Designing a minibinder against a YwqK family antitoxin

The target is a YwqK family antitoxin from an unclassified Flavobacteriales bacterium, possibly a single domain of the protein: MKVFNYNSRHKIITGVIILFLAVYSFTGNRETTIYGTNGRIKQTGNIVNGKNHGKWIWYYSNGKKKMEGSFDMGLRVGEWKTYNQNEKIISSSFYQNDQLNGISTTWNSDGVIISKKKYINDKEVTTNYISSNR

The starting design is a helical minibinder of 86 residues: MSEEEVKQMLGFLQAKADYYDHLLRISPGELDEEEKKEIREEILEDLKIMEEIYKKQGKDGGIKEKYNKVYKMLSDNLIKLEKLFE

Predicted complex (target, then binder):
């Protein structure tokens, strides 16, 4: 019963929050936080002069980190990490100017590397022998 | 919506699409039914935002290639996810 009531209010509230942030996010430095239906933080980060800037973090409904990385005035930069529901890392990739630039690594749920690739400006360069099919 | 705002929204959506792709490629068996439903709703919301971008700006000009890439990534993510409910 409570879940069905949440479904309608959640969609309306979520839509209003997303639109509200899009309209007002261009006015200087603002921390923005969006909440999920359970009242926990869904995502948080800063917007500077209407652009995503600095550290951004996304969360699962259980409160654990889902994804984190940084923007430089709207462009992905630095290390971007994703996690499973238990906060174990599943991917790490490096970006510069919103392009893959550096090492991109993926792990399985046991913490074993299944892919490790090097990129220069979104283009994979051949790397040694780390593959799920060695 | 200005071109700059569209570019930023596409960058934001691309980050989410990359996340969905990694999760569904690497850990699909670890998702319980509630988690799969949440991700499905998130992808559908992101696709609705993509449709709004299309309606207001179209995909002409400097954003066309990125728009098509992000849309394809989200659509592929949804297809992969729907197979997990079978």
């Amino acid at each position: 019963m409570k879940v069905f009531n949440y479904n309608s209010r959640h969609k309306i509230i979520t839509g209003v929050i997303i639109l509200f942030l899009a309209v007002y996010s261009f006015t200087g430095n603002r921390e923005t936080t969006i909440y999920g239906t359970n009242g926990r933080i869904k995502q948080t980060g800063n917007i500077v002069n209407g652009k995503n800037h600095g550290k951004w973090i996304w969360y699962y409904s259980n409160g654990k980190k889902k994804m984190e990385g940084s923007f430089d005035m709207g462009l992905r930069v630095g290390e971007w990490k994703t996690y499973n529901q238990n906060e174990k890392i599943i991917s790490s990739s490096f970006y510069q100017n919103d392009q893959l630039n550096g090492i991109s690594t993926t792990w399985n749920s046991d913490g074993v590397i299944i892919s490790k690739k090097k990129y220069i400006n979104d283009k994979e360069v051949t790397t040694n022998y780390i593959s799920s099919n060695r | 919506m200005s071109e700059e705002e569209v570019k930023q929204m596409l960058g934001f959506l691309q980050a989410k699409a990359d996340y969905y792709d990694h999760l569904l490629r690497i850990s699909p068996g670890e998702l319980d039914e509630e988690e799969k439903k949440e991700i499905r709703e998130e992808i559908l919301e992101d696709l609705k935002i993509m449709e709004e971008i299309y309606k207001k700006q179209g995909k002409d000009g400097g954003i066309k290639e990125k728009y098509n890439k992000v849309y394809k990534m989200l659509s592929d993510n949804l297809i992969k996810l729907e197979k997990l409910f079978e």

All structures and outcomes here are computed predictions, and none comes from an assay.

The binder's first helix lies across the target's strands, meeting Trp56, Trp58, Tyr60, Met67, Trp80 and Ile90. Its second helix presents glutamates to the target's Lys42, Ser61, Lys66 and Gln85. Each step edits the best design so far, called the parent, and is compared with it.

Step 1. Does E38M enhance binding to the target? Prediction: No, it reduces binding. Glu38, in the binder's second helix, hydrogen-bonds to the target's loop residue Ser61. The methionine variant cannot be placed with confidence, so its contacts are unknown. A largely nonpolar side chain may be a poor partner for the serine hydroxyl. The parent stays.

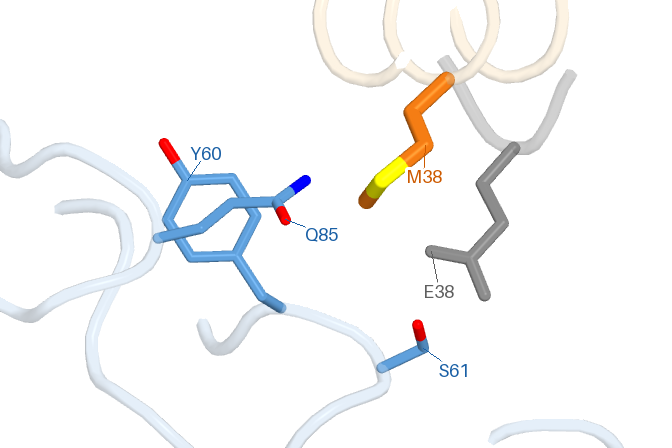
E38M near the target's Tyr60, Ser61 and Gln85, with the old side chain gray, the new one orange and target residues blue. Dashes in these pictures mark polar contacts in a single prediction; a bond that most other predictions lack is treated as absent in the text.

Step 2. Does E35R cost us anything in binding? Prediction: Yes, binding weakens. Glu35, also in the second helix, rests against the target's Gln85 and hydrogen-bonds to it. Arginine again leaves the model without a reliable arrangement of the complex. Its length or reversed charge could be responsible, and Glu35 is kept.

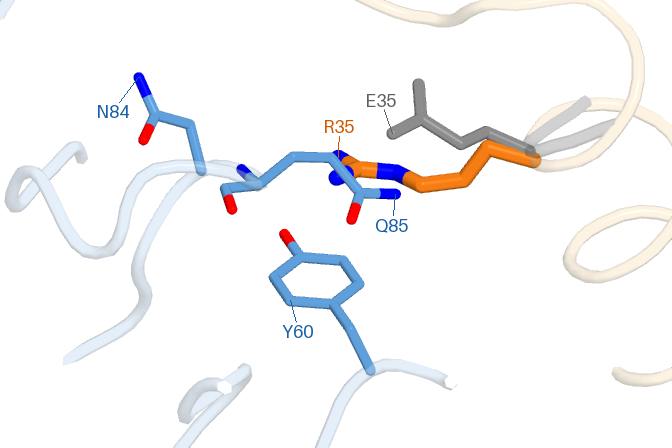
E35R, overlaid on the parent's pose, near the target's Tyr60, Asn84 and Gln85.

Step 3. In which direction does L23M push binding? Prediction: Nowhere; it stays about level. Leu23, in the binder's first helix, lies against the target's Ile90, whereas methionine leans on Asn84. One hydrophobic side chain seems to serve as well as the other, and the parent keeps leucine.

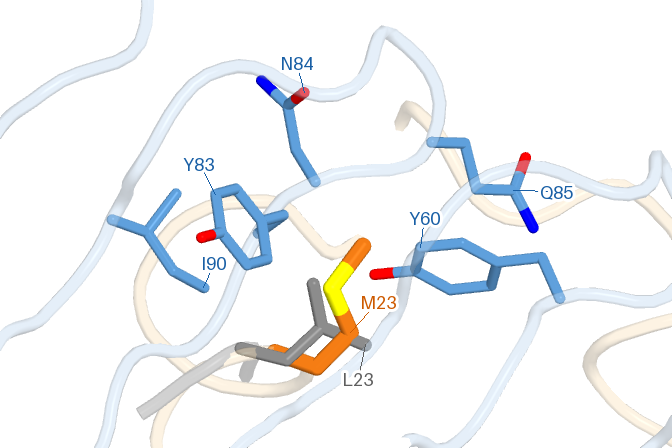
L23M near the target's Asn84 and Ile90.

Step 4. Does Q8S enhance binding? Prediction: Yes, by a large margin. Gln8, early in the first helix, touches the target's Lys51 and hydrogen-bonds to the backbone of Asn52. Serine preserves both contacts, and the binder's Phe12 now reaches Asn52 too. The shorter side chain may let the helix settle against this loop, although so modest a change in contacts hardly explains the size of the gain. Q8S enters the parent.

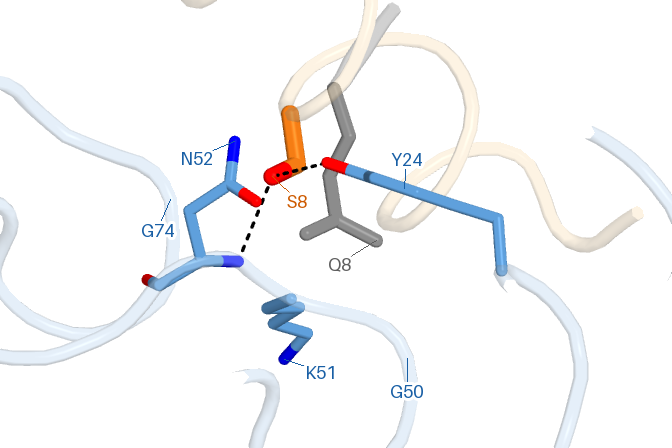
Q8S near the target's Gly50, Lys51 and Asn52.

Step 5. Does G11S cost us anything? Prediction: No, it gains binding. Gly11, in the first helix, only grazes the target's Phe71. Serine adds a hydroxyl that hydrogen-bonds to the target's Asp98 and to the backbone of Gly74. A small polar group probably helps by satisfying partners that glycine leaves unused. G11S is carried forward alongside Q8S.

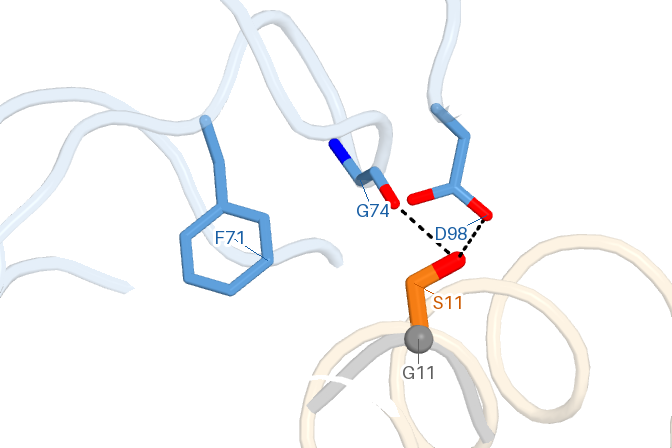
G11S near the target's Phe71, Gly74 and Asp98.

Step 6. Which way does E52M move binding? Prediction: It stays put. Glu52, in the second helix, touches Leu21 on a hydrophobic helix of the target. Methionine keeps that contact and adds the target's Ile18. The chemistry looks better matched, yet no clear benefit follows, and the edit is dropped.

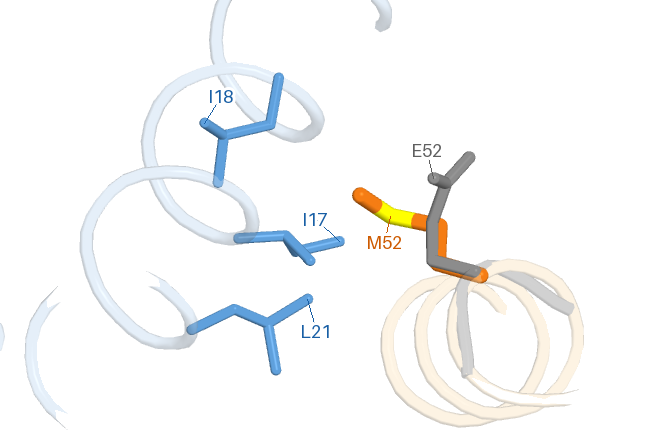
E52M near the target's Ile17, Ile18 and Leu21.

Step 7. Does E5A enhance binding? Prediction: No, binding is essentially unaltered. Glu5, near the start of the first helix, sits against the target's Gly50, while alanine just brushes Gly50 and Tyr24. The binder's Met9 loses the target's Phe20, but Leu23 regains Ile90 and Glu38 regains Ser61, contacts that come and go between models. The glutamate appears dispensable, though the parent retains it.

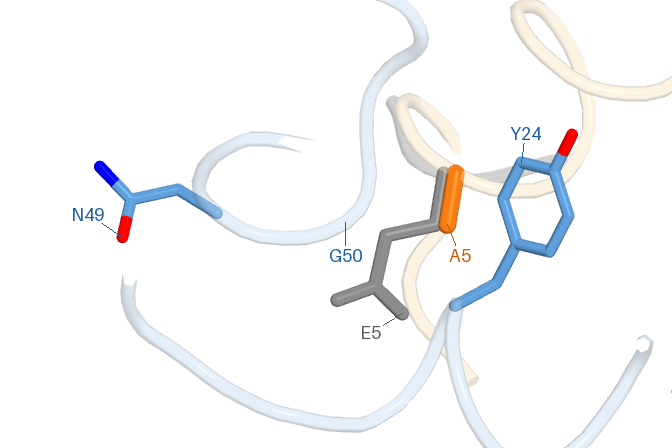
E5A near the target's Tyr24 and Gly50.

Step 8. Does S8Y cost us anything? Prediction: No cost; binding holds. In the current parent, Ser8 touches the target's Lys51 and hydrogen-bonds to both the backbone and side chain of Asn52. Tyrosine gives up those bonds and spreads over Lys51, Gly74 and Leu75. The binder shifts, losing Met9's contacts with the target's Phe20 and Tyr24 while gaining others at Tyr60, Gln85 and Ile90. The new packing may offset the lost bonds, so small size is not the only solution here. Ser8 stays.

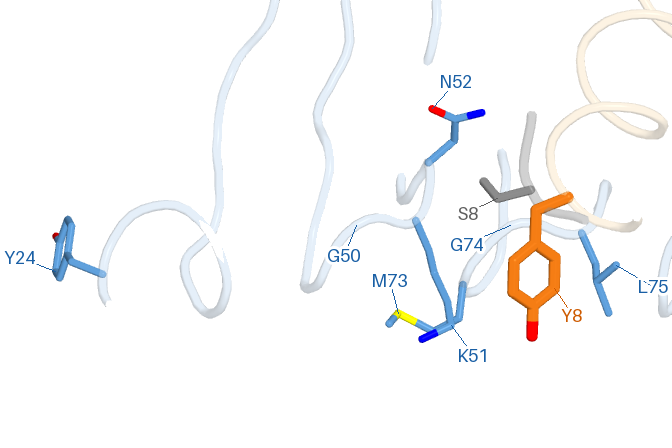
S8Y near the target's Lys51, Asn52, Gly74 and Leu75.

Step 9. In which direction do H22Y and I26V together push binding? Prediction: Neither up nor down. Both sit late in the first helix. His22 touches and hydrogen-bonds to the target's Ser91; tyrosine still touches Ser91, extends to Thr106 and bonds to Ser93 instead. Ile26 contacts the target's Thr106 and Ile114, and valine contacts Ile90 and Ile114. The pair covers much the same surface, though their separate effects are unknown. Neither is kept.

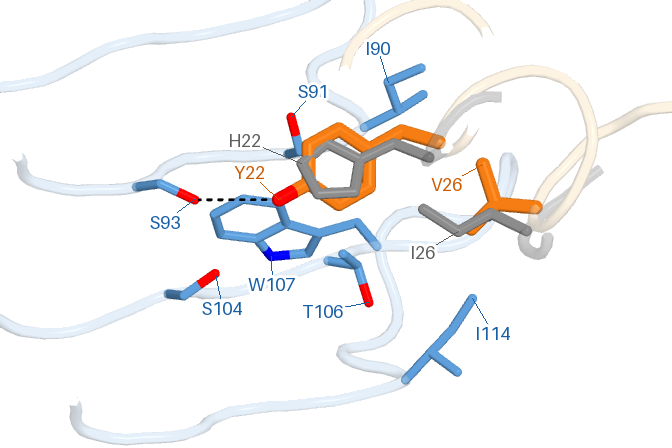
H22Y and I26V near the target's Ile90, Ser91, Ser93, Thr106 and Ile114.

Step 10. Does E42D enhance binding? Prediction: No, it leaves binding much as it was. Glu42, in the binder's second helix, forms a salt bridge with the target's Lys66. Aspartate keeps it and also pairs with the target's Lys42. Either acid seems to suit these lysines, and the parent is unchanged.

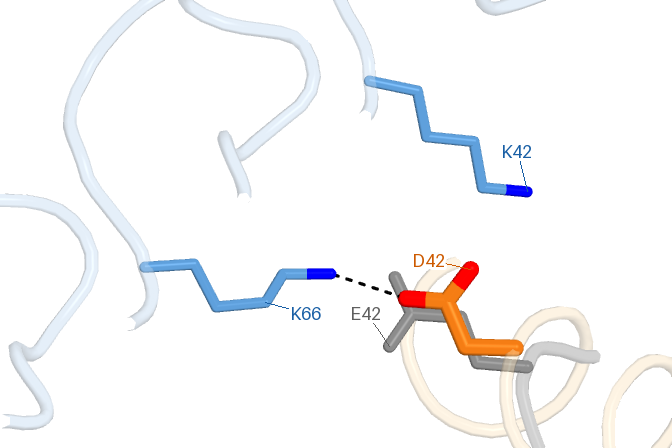
E42D near the target's Lys42 and Lys66.

Step 11. Do A15V and Y19K together cost us anything? Prediction: Yes, a great deal of binding is lost. In the middle of the first helix, Ala15 rests on the target's Trp80, while Tyr19 hydrogen-bonds to Tyr60 and lies against Lys66, Met67 and Thr82. Valine contacts Trp58, Phe71 and Arg76 as well as Trp80. Lysine loses Tyr60 and Thr82 and brings a positive charge close to the target's Lys66. The binder moves, breaking Ser11's bond to the target's Gly74 and Ile26's contact with Ile114. Crowding, repulsion and loss of the ring are all plausible causes, and neither edit can be singled out. Both are discarded.

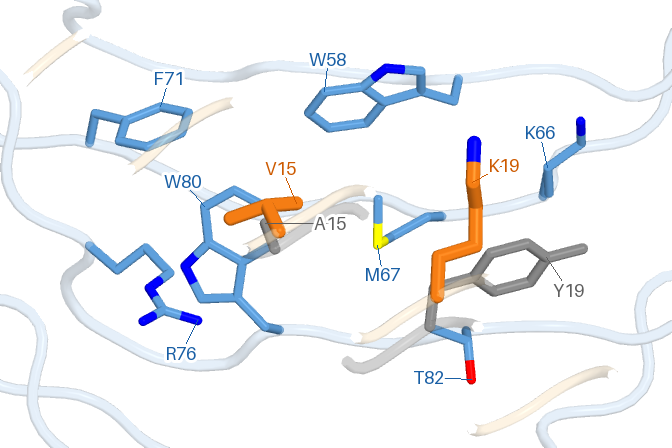
A15V and Y19K near the target's Trp58, Lys66, Met67, Trp80 and Thr82.

Step 12. Which way does S11L push binding? Prediction: Downward. Ser11 hydrogen-bonds to the target's Gly74 and Asp98, whereas leucine makes only glancing contact with them and with Leu75. The salt bridge from the binder's Lys66 to the target's Asp98 also goes, as does Gln14's contact with the target's Arg76. Since serine outperforms both glycine and leucine, its hydroxyl is the likely advantage. Ser11 stays.

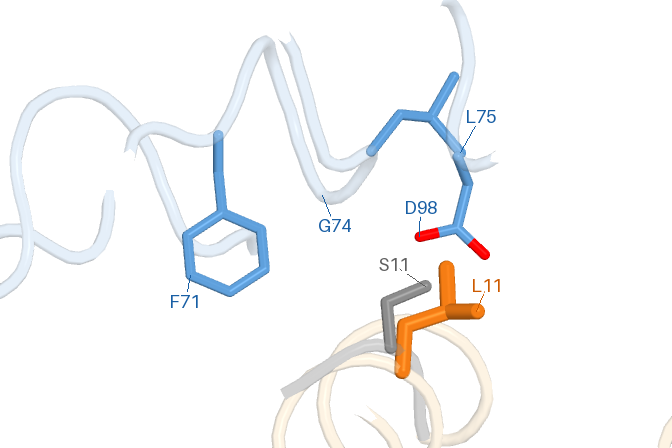
S11L near the target's Gly74, Leu75 and Asp98.

Step 13. Does K69Y enhance binding? Prediction: No, there is little change. Lys69, in the binder's third helix, scarcely reaches the target's Asp122, and tyrosine finds no lasting partner. The position probably lies too far out to matter much, and the edit is not adopted.

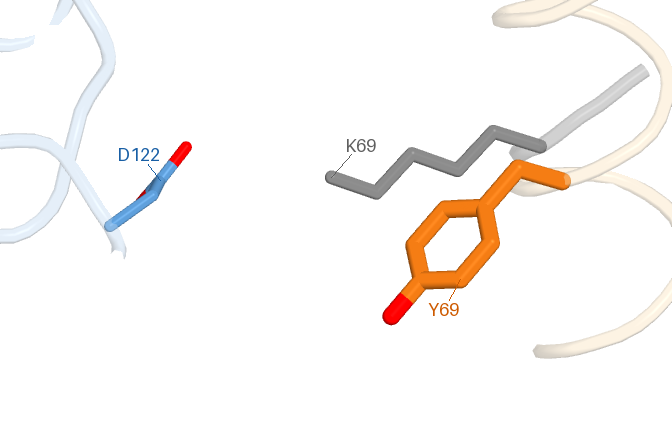
K69Y near the target's Asp122.

Step 14. Do Y19F and E35D together cost us anything? Prediction: No, they gain binding. Phe19 trades tyrosine's hydrogen bond to the target's Tyr60 for packing against it, and keeps Lys66, Met67 and Thr82. Asp35 largely lets go of the target's Gln85, which Glu35 held, and the backbone of the binder's Glu30 bonds to Gln85 instead. The binder's Leu23 regains Ile90, while Glu52 leaves Leu21. A less polar ring may fit better, or the shorter acid may make room, but the credit cannot be divided. Both edits join the parent.

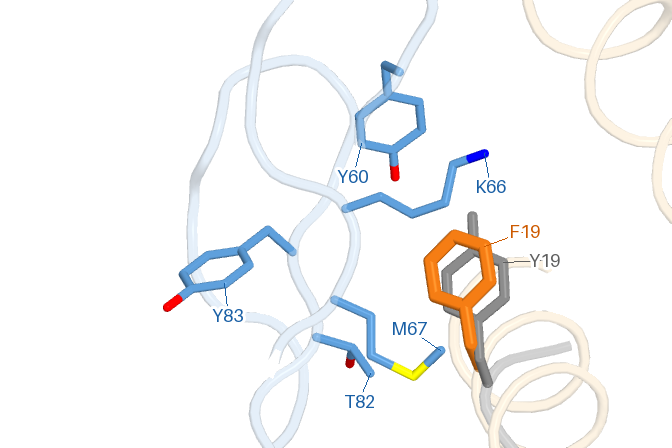
Y19F near the target's Tyr60, Lys66, Met67 and Thr82.

Step 15. In which direction does E5Q push binding? Prediction: It remains about where it was. Glutamine keeps Glu5's contact with the target's Gly50, and its amide adds a hydrogen bond to the backbone of Tyr24. With alanine also making little difference, this position appears tolerant. The parent keeps Glu5.

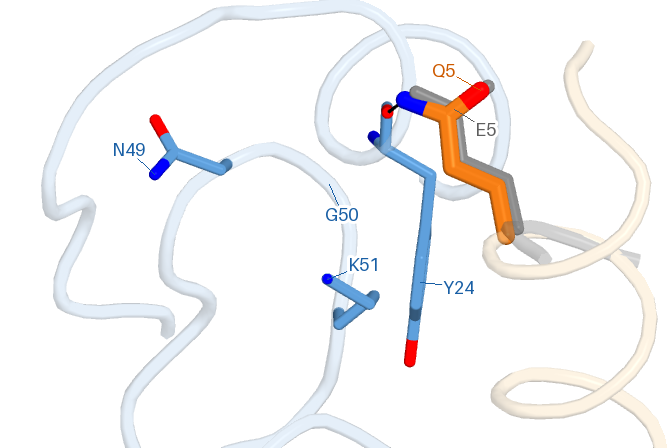
E5Q near the target's Tyr24 and Gly50.

Step 16. Does E41Q enhance binding? Prediction: No, binding is about the same. Glu41, in the second helix, has no stable contact with the target. Neutral glutamine touches the target's Ile13, but this peripheral contact apparently adds little, and the edit is left out.

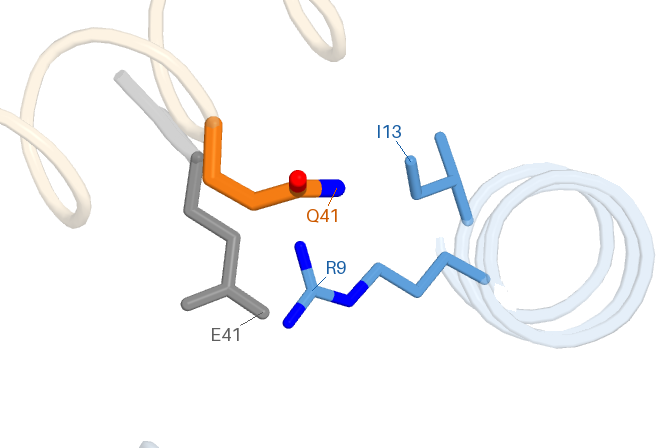
E41Q near the target's Arg9 and Ile13.

The best design overall comes from step 14 and carries Q8S, G11S, Y19F and E35D. It has a confidently modelled interface and is predicted to bind far better than the starting design: MSEEEVKSMLSFLQAKADFYDHLLRISPGELDEEDKKEIREEILEDLKIMEEIYKKQGKDGGIKEKYNKVYKMLSDNLIKLEKLFE

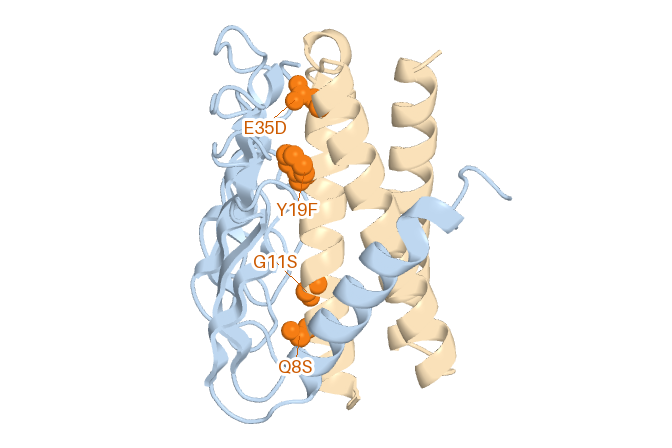
The final complex, with the target pale blue, the binder pale orange and side chains that differ from the start shown as orange spheres.

The predictions favor a binder whose first helix carries most of the interface, with a hydrophobic face toward the target's strands. Phe12 meets the target's Trp56, Trp58 and Phe71, Ala15 meets Met67 and Trp80, and Phe19 meets Tyr60, Lys66, Met67 and Thr82. Leu23 and Ile26 continue over the target's Ile90 and Ile114, while Met9 and Ile49 engage its hydrophobic helix. Several of these positions are never edited, so their importance is inferred from contacts alone.

Beside the target's loops, the clearest predicted gains come from serine at binder position 8, bonding to Asn52, and at position 11, bonding to Asp98. Tyrosine is a comparable alternative at 8. Around the rim, the models pair binder acids at 4, 18, 42 and 45 with the target's Lys51, Arg76, Lys66 and Lys42, respectively. They also favor an acid at 35, near the target's Gln85, and glutamate at 38, near Ser61.

The predictions argue against glutamine at binder position 8, glycine or leucine at 11, arginine at 35, methionine at 38, and valine at 15 combined with lysine at 19. The edits tried at 5, 41, 52 and 69 change little, even when they add a contact.